Side-chain choices in a minibinder for a putative pre-16S rRNA nuclease

The target, a putative pre-16S rRNA nuclease from Gammaproteobacteria: MNMTIGAGWRTLLGFDYGTRRVGVAAGQTVTSSASPLTVLNNPASVDFWQQLDKLVAEWRPDGFIVGMPLHADGSVGRIAQAAAAFAGELTARYGLQVISVDERLTSWEADQLARDLPAARRDAVAASLILMTYLEGRSA

The starting binder, 63 residues long: SLEEELKEAQKEYMRKMKEIARENKGASEEELDKAFDKLSKKYQKIFLKFYRLIEEEEERQNQ

Co-folded model of the target and the binder:
């Protein structure tokens, strides 16, 4: 049961993981709302982690939400394995818990909301919708 | 309320992102990234301020 995980969390960072780019969003549990923040490039690089260090220092999140891009049948492919490794790196570097959200639950409304944006900026919107999935499930 | 003001700021941010995309369709990916990063940095400060104020209000109400 996950009721004690995330208890008392107020500020969250959420991630739409990709091998080339990672969308980043902030979430607020009191208002059950999320905002896209930015897109960070190349999560294998030192520069990515230095930029993320600045966000974490500024936002002081209580925890992280990472989208899990499972295959349609629920199986774990290469991208989902990489997302899980990314979640482990977050815990190792920042000492915060990570909750993973099944990205198959993302609605087509996400595509409609972001369709007028360049593809690179859609990643930050996707991260905010991943956060909203968590926030909505939390308050139910 | 702080919640209403935050949600209005979130809507304004989305509107401005779409405006940048619409007005700069011929720009390079790098030029667009710089414009979006500038907007993002402005709104990150706004959202963070609201997050802190909302958390402070919650703490007072729980005492």
């Amino acid at each position: 049961m996950n009721m004690t995980i995330g208890a008392g969390w107020r500020t969250l960072l959420g991630f739409d993981y990709g091998t080339r780019r990672v969308g980043v969003a902030a979430g607020q549990t009191v208002t059950s709302s999320a905002s896209p923040l930015t897109v960070l490039n190349n999560p294998a690089s030192v520069d990515f982690w230095q930029q993320l260090d600045k966000l974490v220092a500024e936002w002081r999140p209580d925890g992280f939400i990472v989208g899990m891009p499972l295959h349609a049948d629920g199986s774990v492919g290469r991208i989902a394995q990489a997302a899980a490794a990314f979640a482990g790196e977050l815990t190792a570097r920042y000492g915060l818990q990570v909750i993973s959200v099944d990205e198959r639950l993302t609605s087509w409304e996400a595509d409609q909301l972001a369709r007028d944006l360049p593809a690179a900026r859609r990643d930050a919107v996707a991260a905010s919708l991943i956060l909203m999935t968590y926030l909505e499930g939390r308050s139910a | 309320s702080l919640e209403e003001e935050l949600k209005e700021a979130q809507k304004e941010y989305m509107r401005k992102m779409k405006e940048i995309a619409r007005e700069n369709k011929g720009a390079s990916e790098e030029e667009l990234d710089k414009a979006f990063d500038k907007l993002s940095k402005k709104y990150q400060k706004i959202f963070l301020k609201f997050y802190r104020l909302i958390e402070e209000e919650e703490e007072r109400q729980n005492q």

The binder lays two helices across the target's strands (Thr11, Ala26 to Gln28, Ser33 to Leu37), reaching helical residues such as Trp59 and Arg121 and loop residues such as Arg10, Val30 and Pro118. All structures and binding outcomes here are predicted by modelling, not measured. Each mutant is made from the current lead, initially the starting binder, and compared with it.

Binder Asp33 grazes the target's Arg121, Ser40 hydrogen-bonds to its Leu37 backbone, Leu48 rests against its Glu58 and Trp59, and Glu59 pairs with its Arg10. Does the D33A, S40G, L48I, E59Q mutant at least match the current lead? No, its predicted binding falls far short. Ile48 keeps the same neighbors, but the other new residues make no lasting contact, and binder Asp37 loses its salt bridge to the target's Arg121. The lost polar links may add up.

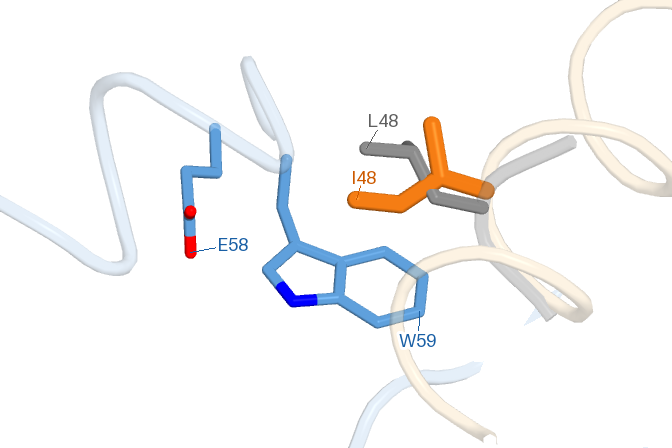
L48I beside the target's Glu58 and Trp59, with the old side chain gray, the new one orange and target residues blue. Dashes in these pictures mark polar contacts in a single prediction; a bond that most other predictions lack is treated as absent in the text.

Binder Glu3, Leu6 and Ile54 lie by the target's Thr31, Leu6 only lightly, while Glu55 meets its Arg10 and Thr11. True or false: E3R, L6R, I54M and E55V together change binding very little? False; predicted binding deteriorates sharply. The mutant finds no reliable placement, so contacts cannot explain the loss.

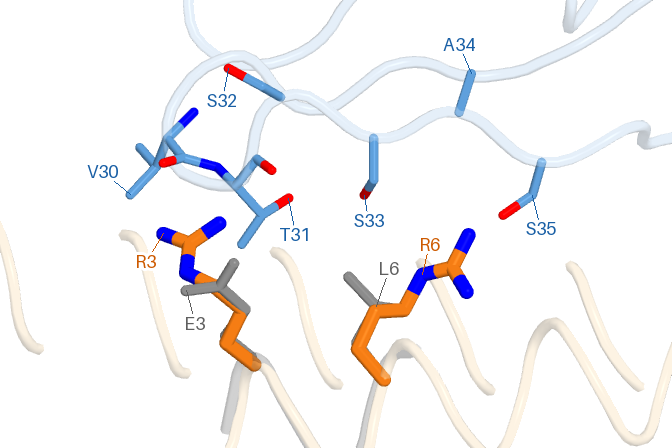
L6R and E3R, laid onto the earlier pose, near target residues Val30 to Ser35.

Binder Tyr51 nestles among the target's Thr11, Ala26, Gly27, Gln28 and Trp59, hydrogen-bonding to the strand backbone. Met14 touches the target's Val125, Gln44 its Leu37 and Trp59, and binder Glu58 brushes its Arg10 and Val30. Do M14R, Q44L, Y51T and E58D help or harm? They harm predicted binding greatly, leaving no convincing complex. Threonine is plausibly too short to replace tyrosine, though the other mutations may contribute.

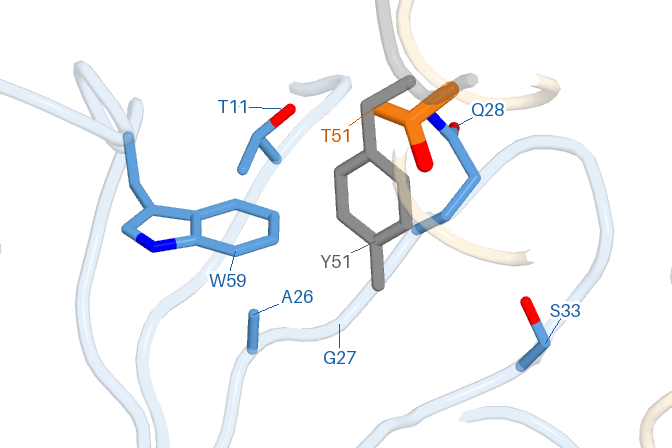
Y51T among the target's Thr11, Ala26, Gly27, Gln28, Ser33 and Trp59.

What is the verdict on D33N, L48H and E55T, which replace binder residues facing the target's Arg121, its Glu58 and Trp59, and its Arg10 and Thr11, respectively? Unfavorable: much weaker predicted binding. Binder His48 adds a hydrogen bond to the target's Glu58 backbone, but Thr55 loses the bond to its Thr11, and Tyr51 loses part of its hold. A polar ring at 48 may disturb the nearby tyrosine.

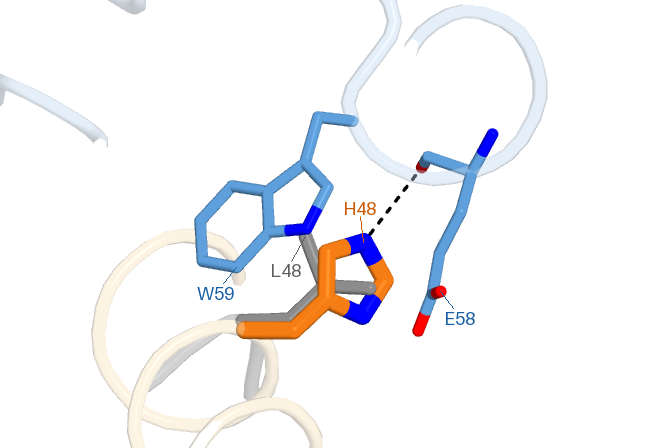
L48H against the target's Glu58 and Trp59.

How does the E3K, Y51D, I54A, E55D mutant rate? It alters the binder's tyrosine on the strands and its contacts with the target's Arg10, Thr11, Val30 and Thr31. Most likely very harmful, by prediction, with no dependable pose. Aspartate at 51 would put a charge where an aromatic ring lay, a probable cost.

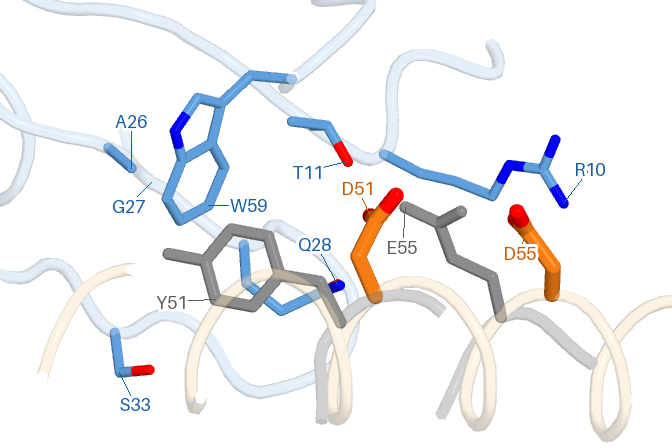
Y51D and E55D, laid onto the earlier pose, near the target's Arg10, Thr11, Ala26 to Gln28 and Trp59.

Binder Ala21 touches the target's Pro118, while Leu48 and Tyr51 share its Trp59. Claim: A21L, L48A and Y51H make a better binder. Agree or disagree? Disagree; it is predicted to bind far worse, and its position is uncertain. Shrinking both side chains against the tryptophan may remove too much nonpolar contact.

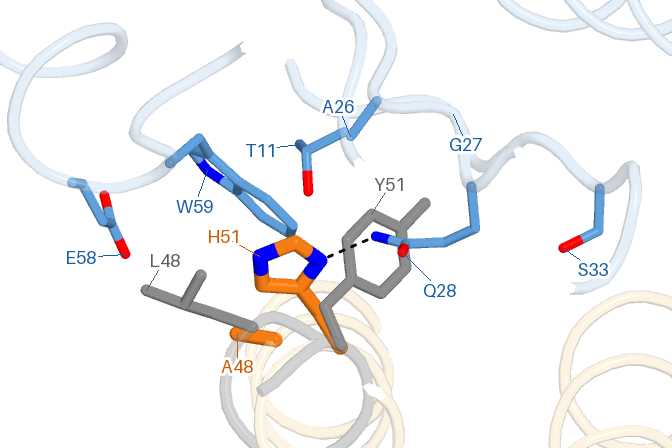
Y51H and L48A near the target's Thr11, Ala26 to Gln28, Glu58 and Trp59.

Binder Gln10 hydrogen-bonds to the target's Ser33 and Ser35, Phe36 lies against its Pro118 and Arg121, and Phe47 touches its Ser35. Can the Q10E, F36L, F47I mutant equal the current lead? Yes, and in the prediction it surpasses it. Glu10 and Leu36 keep their predecessors' partners, while Ile47 meets the target's Trp59 instead. A carboxylate accepts serine hydrogen bonds well, and isoleucine suits an aromatic face, though neither can be credited alone. This mutant becomes the current lead.

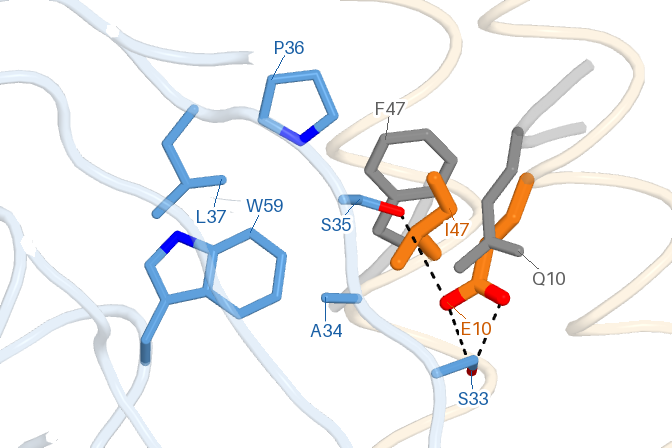
Q10E and F47I beside the target's Ser33 to Leu37 and Trp59.

Binder Glu3 now touches the target's Val30 and Thr31, Glu10 binds the two serines, Tyr13 covers its Pro36, and Asp37 skims its Arg121. Is it true that E3V, E10D, Y13D and D37N leave binding much as it is? No; predicted binding drops steeply, and no trustworthy pose emerges. Aspartate may be too short at 10 and too polar to cover proline at 13.

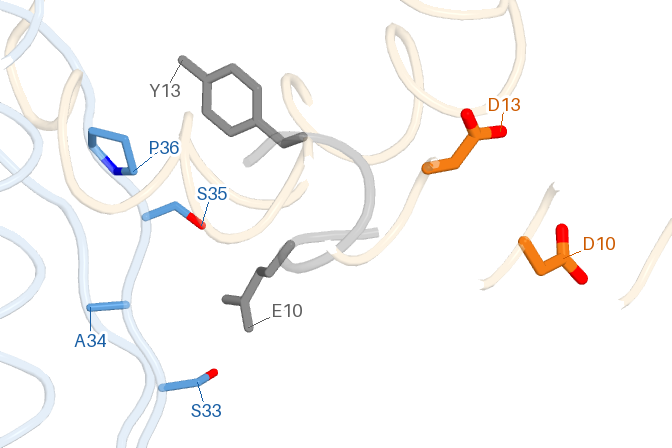
E10D and Y13D, laid onto the earlier pose, beside the target's Ser33 to Pro36.

Besides Glu10 at the serines and Leu48 at the tryptophan, the binder has Arg52 bonding to the target's Thr11 and Trp59 backbone, and Glu58 pairing with its Arg10. Do E10R, L48R, R52K and E58H help or hurt? They hurt predicted binding badly. The new arginine at 10 trades its serine partners for the target's Ala34, Pro36 and Ser128, and Arg48 pairs with the target's Glu58. Lys52 disengages and His58 forms no salt bridge. The new links apparently fail to replace the old.

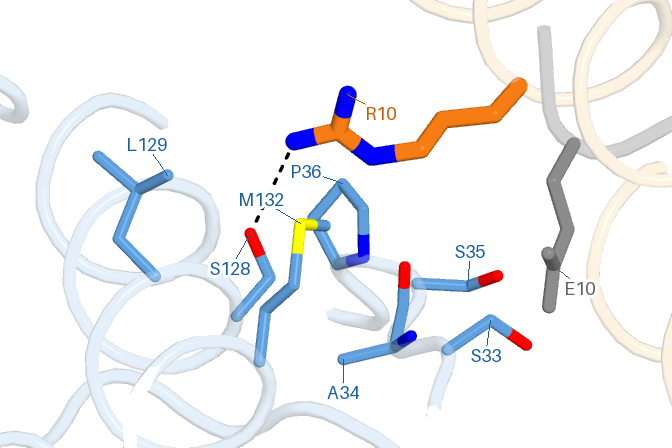
E10R near the target's Ser33 to Pro36, Ser128, Leu129 and Met132.

What is the binding verdict on E10F, L36Y and Y51Q, at the binder's contacts with the serines, with the target's Pro118 and Arg121, and with the strand backbone? Strongly unfavorable in the model. Phe10 touches the target's Ser33 but cannot hydrogen-bond, and Tyr36 adds its Leu117. Gln51 bonds to the target's Thr11 and Trp59 backbone but abandons Ala26 to Gln28. Losing both sets of strand hydrogen bonds probably matters.

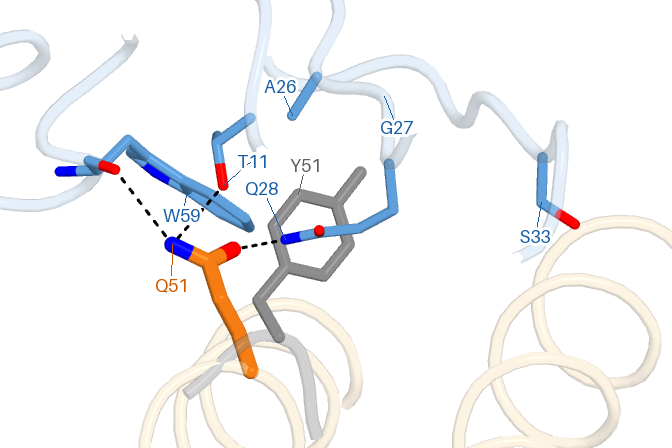
Y51Q among the target's Thr11, Ala26 to Gln28, Ser33 and Trp59.

Binder Tyr51 sits on the strands, Ile54 on the target's Val30, and Glu55 by its Arg10 and Thr11. How do Y51W, I54M and E55D rate? Very harmful, the model suggests. The binder shifts: Trp51 moves toward the target's Arg10 and Val30, Met54 loses contact, and Asp55 pairs with that arginine. Tryptophan may fit the tyrosine's niche poorly.

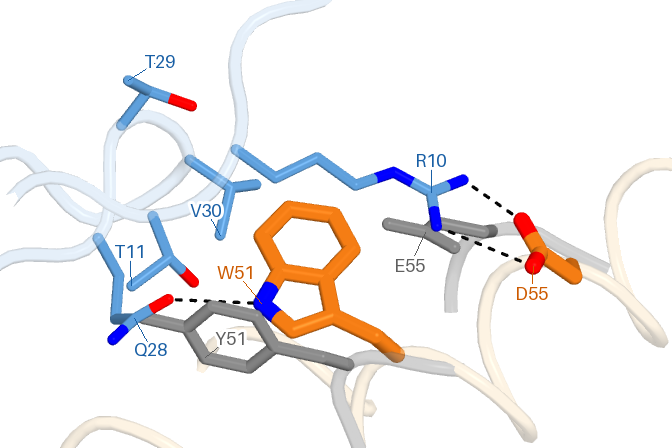
Y51W and E55D, with the old binder laid onto the new pose, near the target's Arg10, Thr11 and Gln28 to Val30.

Binder Asp33 and Glu58 form salt bridges with the target's Arg121 and Arg10, and Tyr51 bonds to the strand backbone. Would you agree that D33Y, Y51H and E58Y improve on the current lead? Disagree; predicted binding is worse. The new tyrosines touch the target's Ala120 and Arg10, but both salt bridges go. His51 stays in the niche without the backbone bonds, so a ring alone may not suffice.

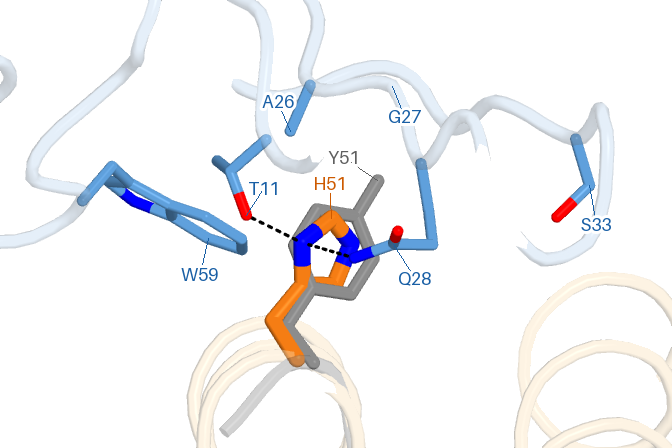
Y51H among the target's Thr11, Ala26 to Gln28, Ser33 and Trp59.

Binder Glu3 and Ile54 both touch the target's Val30, and Lys18 lies against its Leu117. Is the E3Q, K18E, I54V mutant at least as good as the current lead? Yes, it about matches it in predicted binding, but does not replace it. Gln3 and Val54 keep the same neighbors, and Glu18 meets the target's Leu113. Neither the acid at 3 nor the larger side chain at 54 seems essential.

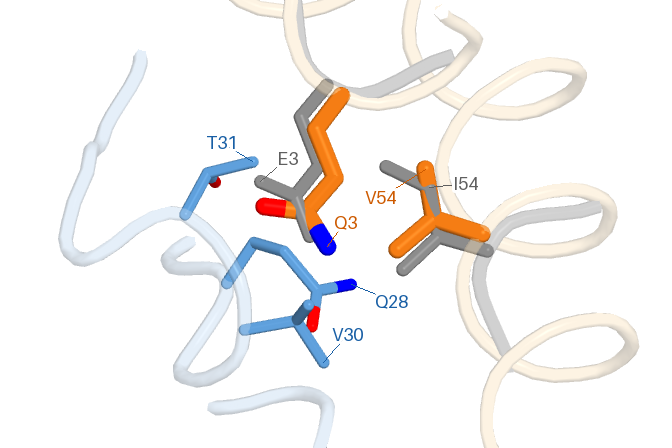
E3Q and I54V beside the target's Gln28, Val30 and Thr31.

Binder Leu6 touches the target's Gln28 and Thr31, Lys7 its Thr31, and Ile47 its Trp59. True or false: L6T, K7L and I47T make little difference? False; predicted binding weakens. Thr6 no longer reaches the target's Gln28, while Leu7 and Thr47 keep their partners. The smaller, more polar threonines probably cover these surfaces less well.

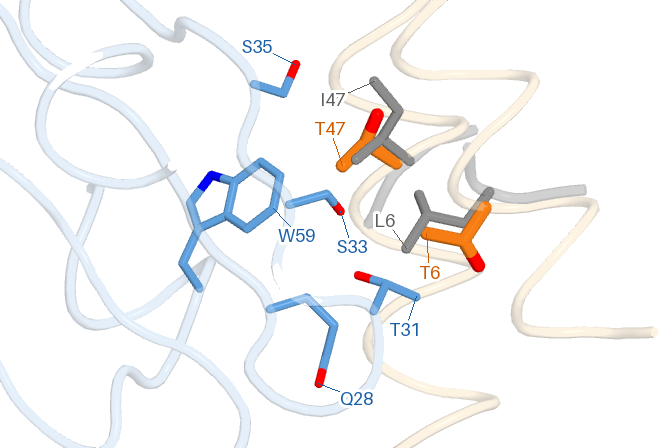
L6T and I47T near the target's Gln28, Thr31, Ser33, Ser35 and Trp59.

Binder Lys18 touches the target's Leu117, Ala21 its Pro118, and Ile54 its Val30, while Glu59 has no regular partner. Do K18L, A21G, I54V and E59D help or harm? They help predicted binding. Leu18 spans the target's Leu113, Ala114 and Leu117, and Gly21 makes only glancing contact. Val54 adds the target's Gln28, and Asp59 pairs with its Arg10. Leucine on a nonpolar patch and the added salt bridge are plausible reasons, though neither is tested alone. This mutant is now the current lead.

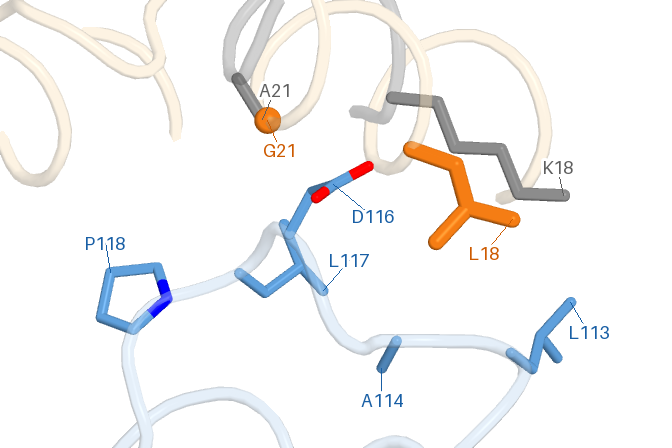
K18L and A21G beside the target's Leu113, Ala114 and Asp116 to Pro118.

Binder Lys25 pairs with the target's Asp116, Asp33 with its Arg121, and Glu55 hydrogen-bonds to its Arg10, Thr11 and Gln28. What is the verdict on K25R, D33N and E55T? Indifferent: no real predicted change, and the current lead stays. Arg25 keeps the salt bridge, Asn33 still hydrogen-bonds to the arginine, and Thr55 merely touches the target's Arg10. Tolerance of D33N and E55T here points to L48H in their earlier loss, although the background differs.

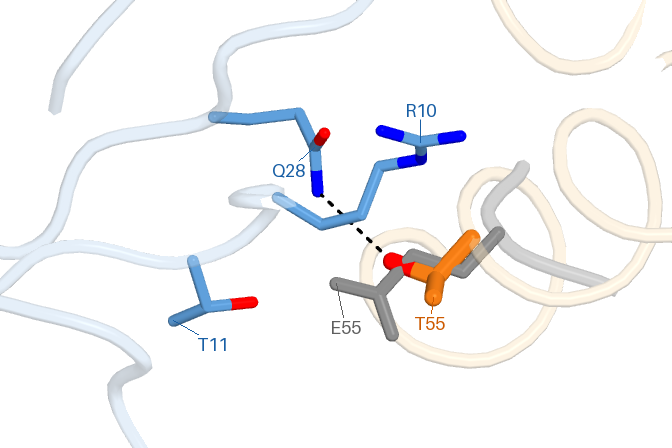
E55T near the target's Arg10, Thr11 and Gln28.

Binder Leu48 and Tyr51 flank the target's Trp59, and Asp59 pairs with its Arg10. How would you rate L48V, Y51W and D59E? Most likely very harmful to modelled binding. Val48 loses the target's Glu58, and the longer acid at 59 loses the salt bridge. Trp51 occupies the niche but makes none of the backbone hydrogen bonds, again suggesting that tyrosine's hydroxyl matters.

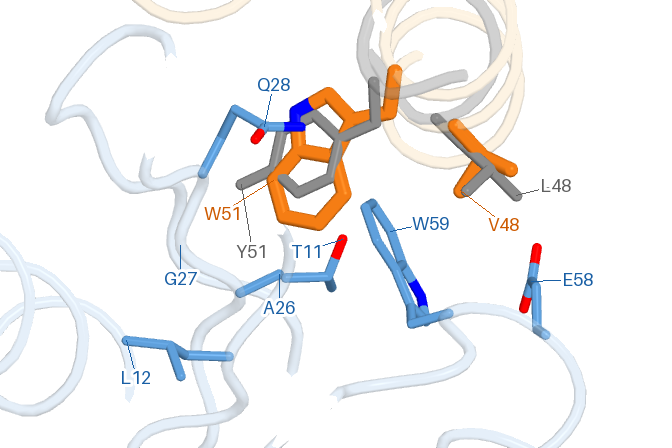
Y51W and L48V near the target's Thr11, Leu12, Ala26 to Gln28, Glu58 and Trp59.

Binder Glu3 and Lys7 touch the target's Thr31, and Glu55 bonds to its Arg10, Thr11 and Gln28. Claim: E3A, K7I and E55S give a better binder. Do you agree? Disagree; predicted binding is about equal, so the current lead remains. Ala3 nearly loses contact, Ile7 keeps it, and Ser55 still bonds to the target's Gln28. These positions appear forgiving.

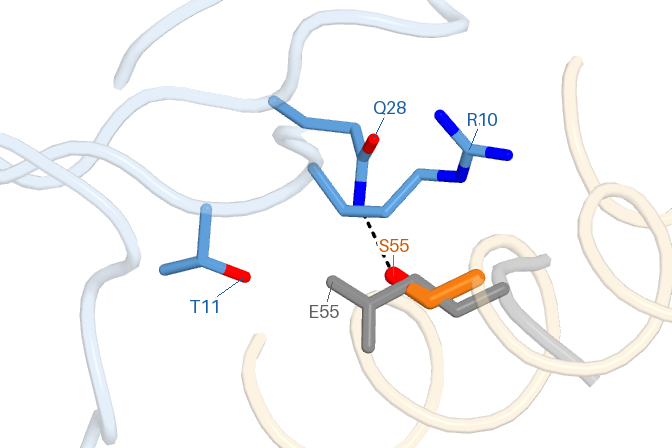
E55S near the target's Arg10, Thr11 and Gln28.

The best design carries Q10E, K18L, A21G, F36L, F47I, I54V and E59D, has a confidently modelled interface, and is predicted to bind better than the start: SLEEELKEAEKEYMRKMLEIGRENKGASEEELDKALDKLSKKYQKIILKFYRLVEEEEDRQNQ

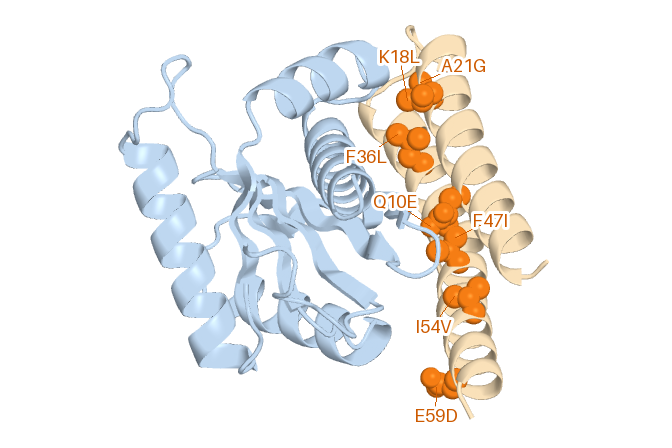
The final complex, with the target pale blue, the binder pale orange and side chains that differ from the start as orange spheres.

The predictions favor tyrosine at binder position 51, filling the niche beside the target's Trp59 and hydrogen-bonding to its Ala26 to Gln28 backbone, with leucine at 48 and isoleucine at 47 against the same tryptophan. Every mutant that replaces Tyr51 or Leu48 fares worse, although each carries other mutations too. The models also favor glutamate at binder position 10 facing the target's serines, Tyr13 over its Pro36, leucines at 18 and 36 along its Leu113 to Pro118 stretch, and a branched nonpolar residue at 54 against its Val30.

Around this core, the favored design sets acids at 58 and 59 against the target's Arg10, a base at 25 against its Asp116, and a hydrogen-bonding residue at 33 against its Arg121. Binder positions 3, 7 and 55 accept some substitutions. The predictions argue against resizing the side chains at 48 and 51, putting polar groups in place of nonpolar contacts with the target's Trp59, and giving up strand hydrogen bonds for new contacts elsewhere.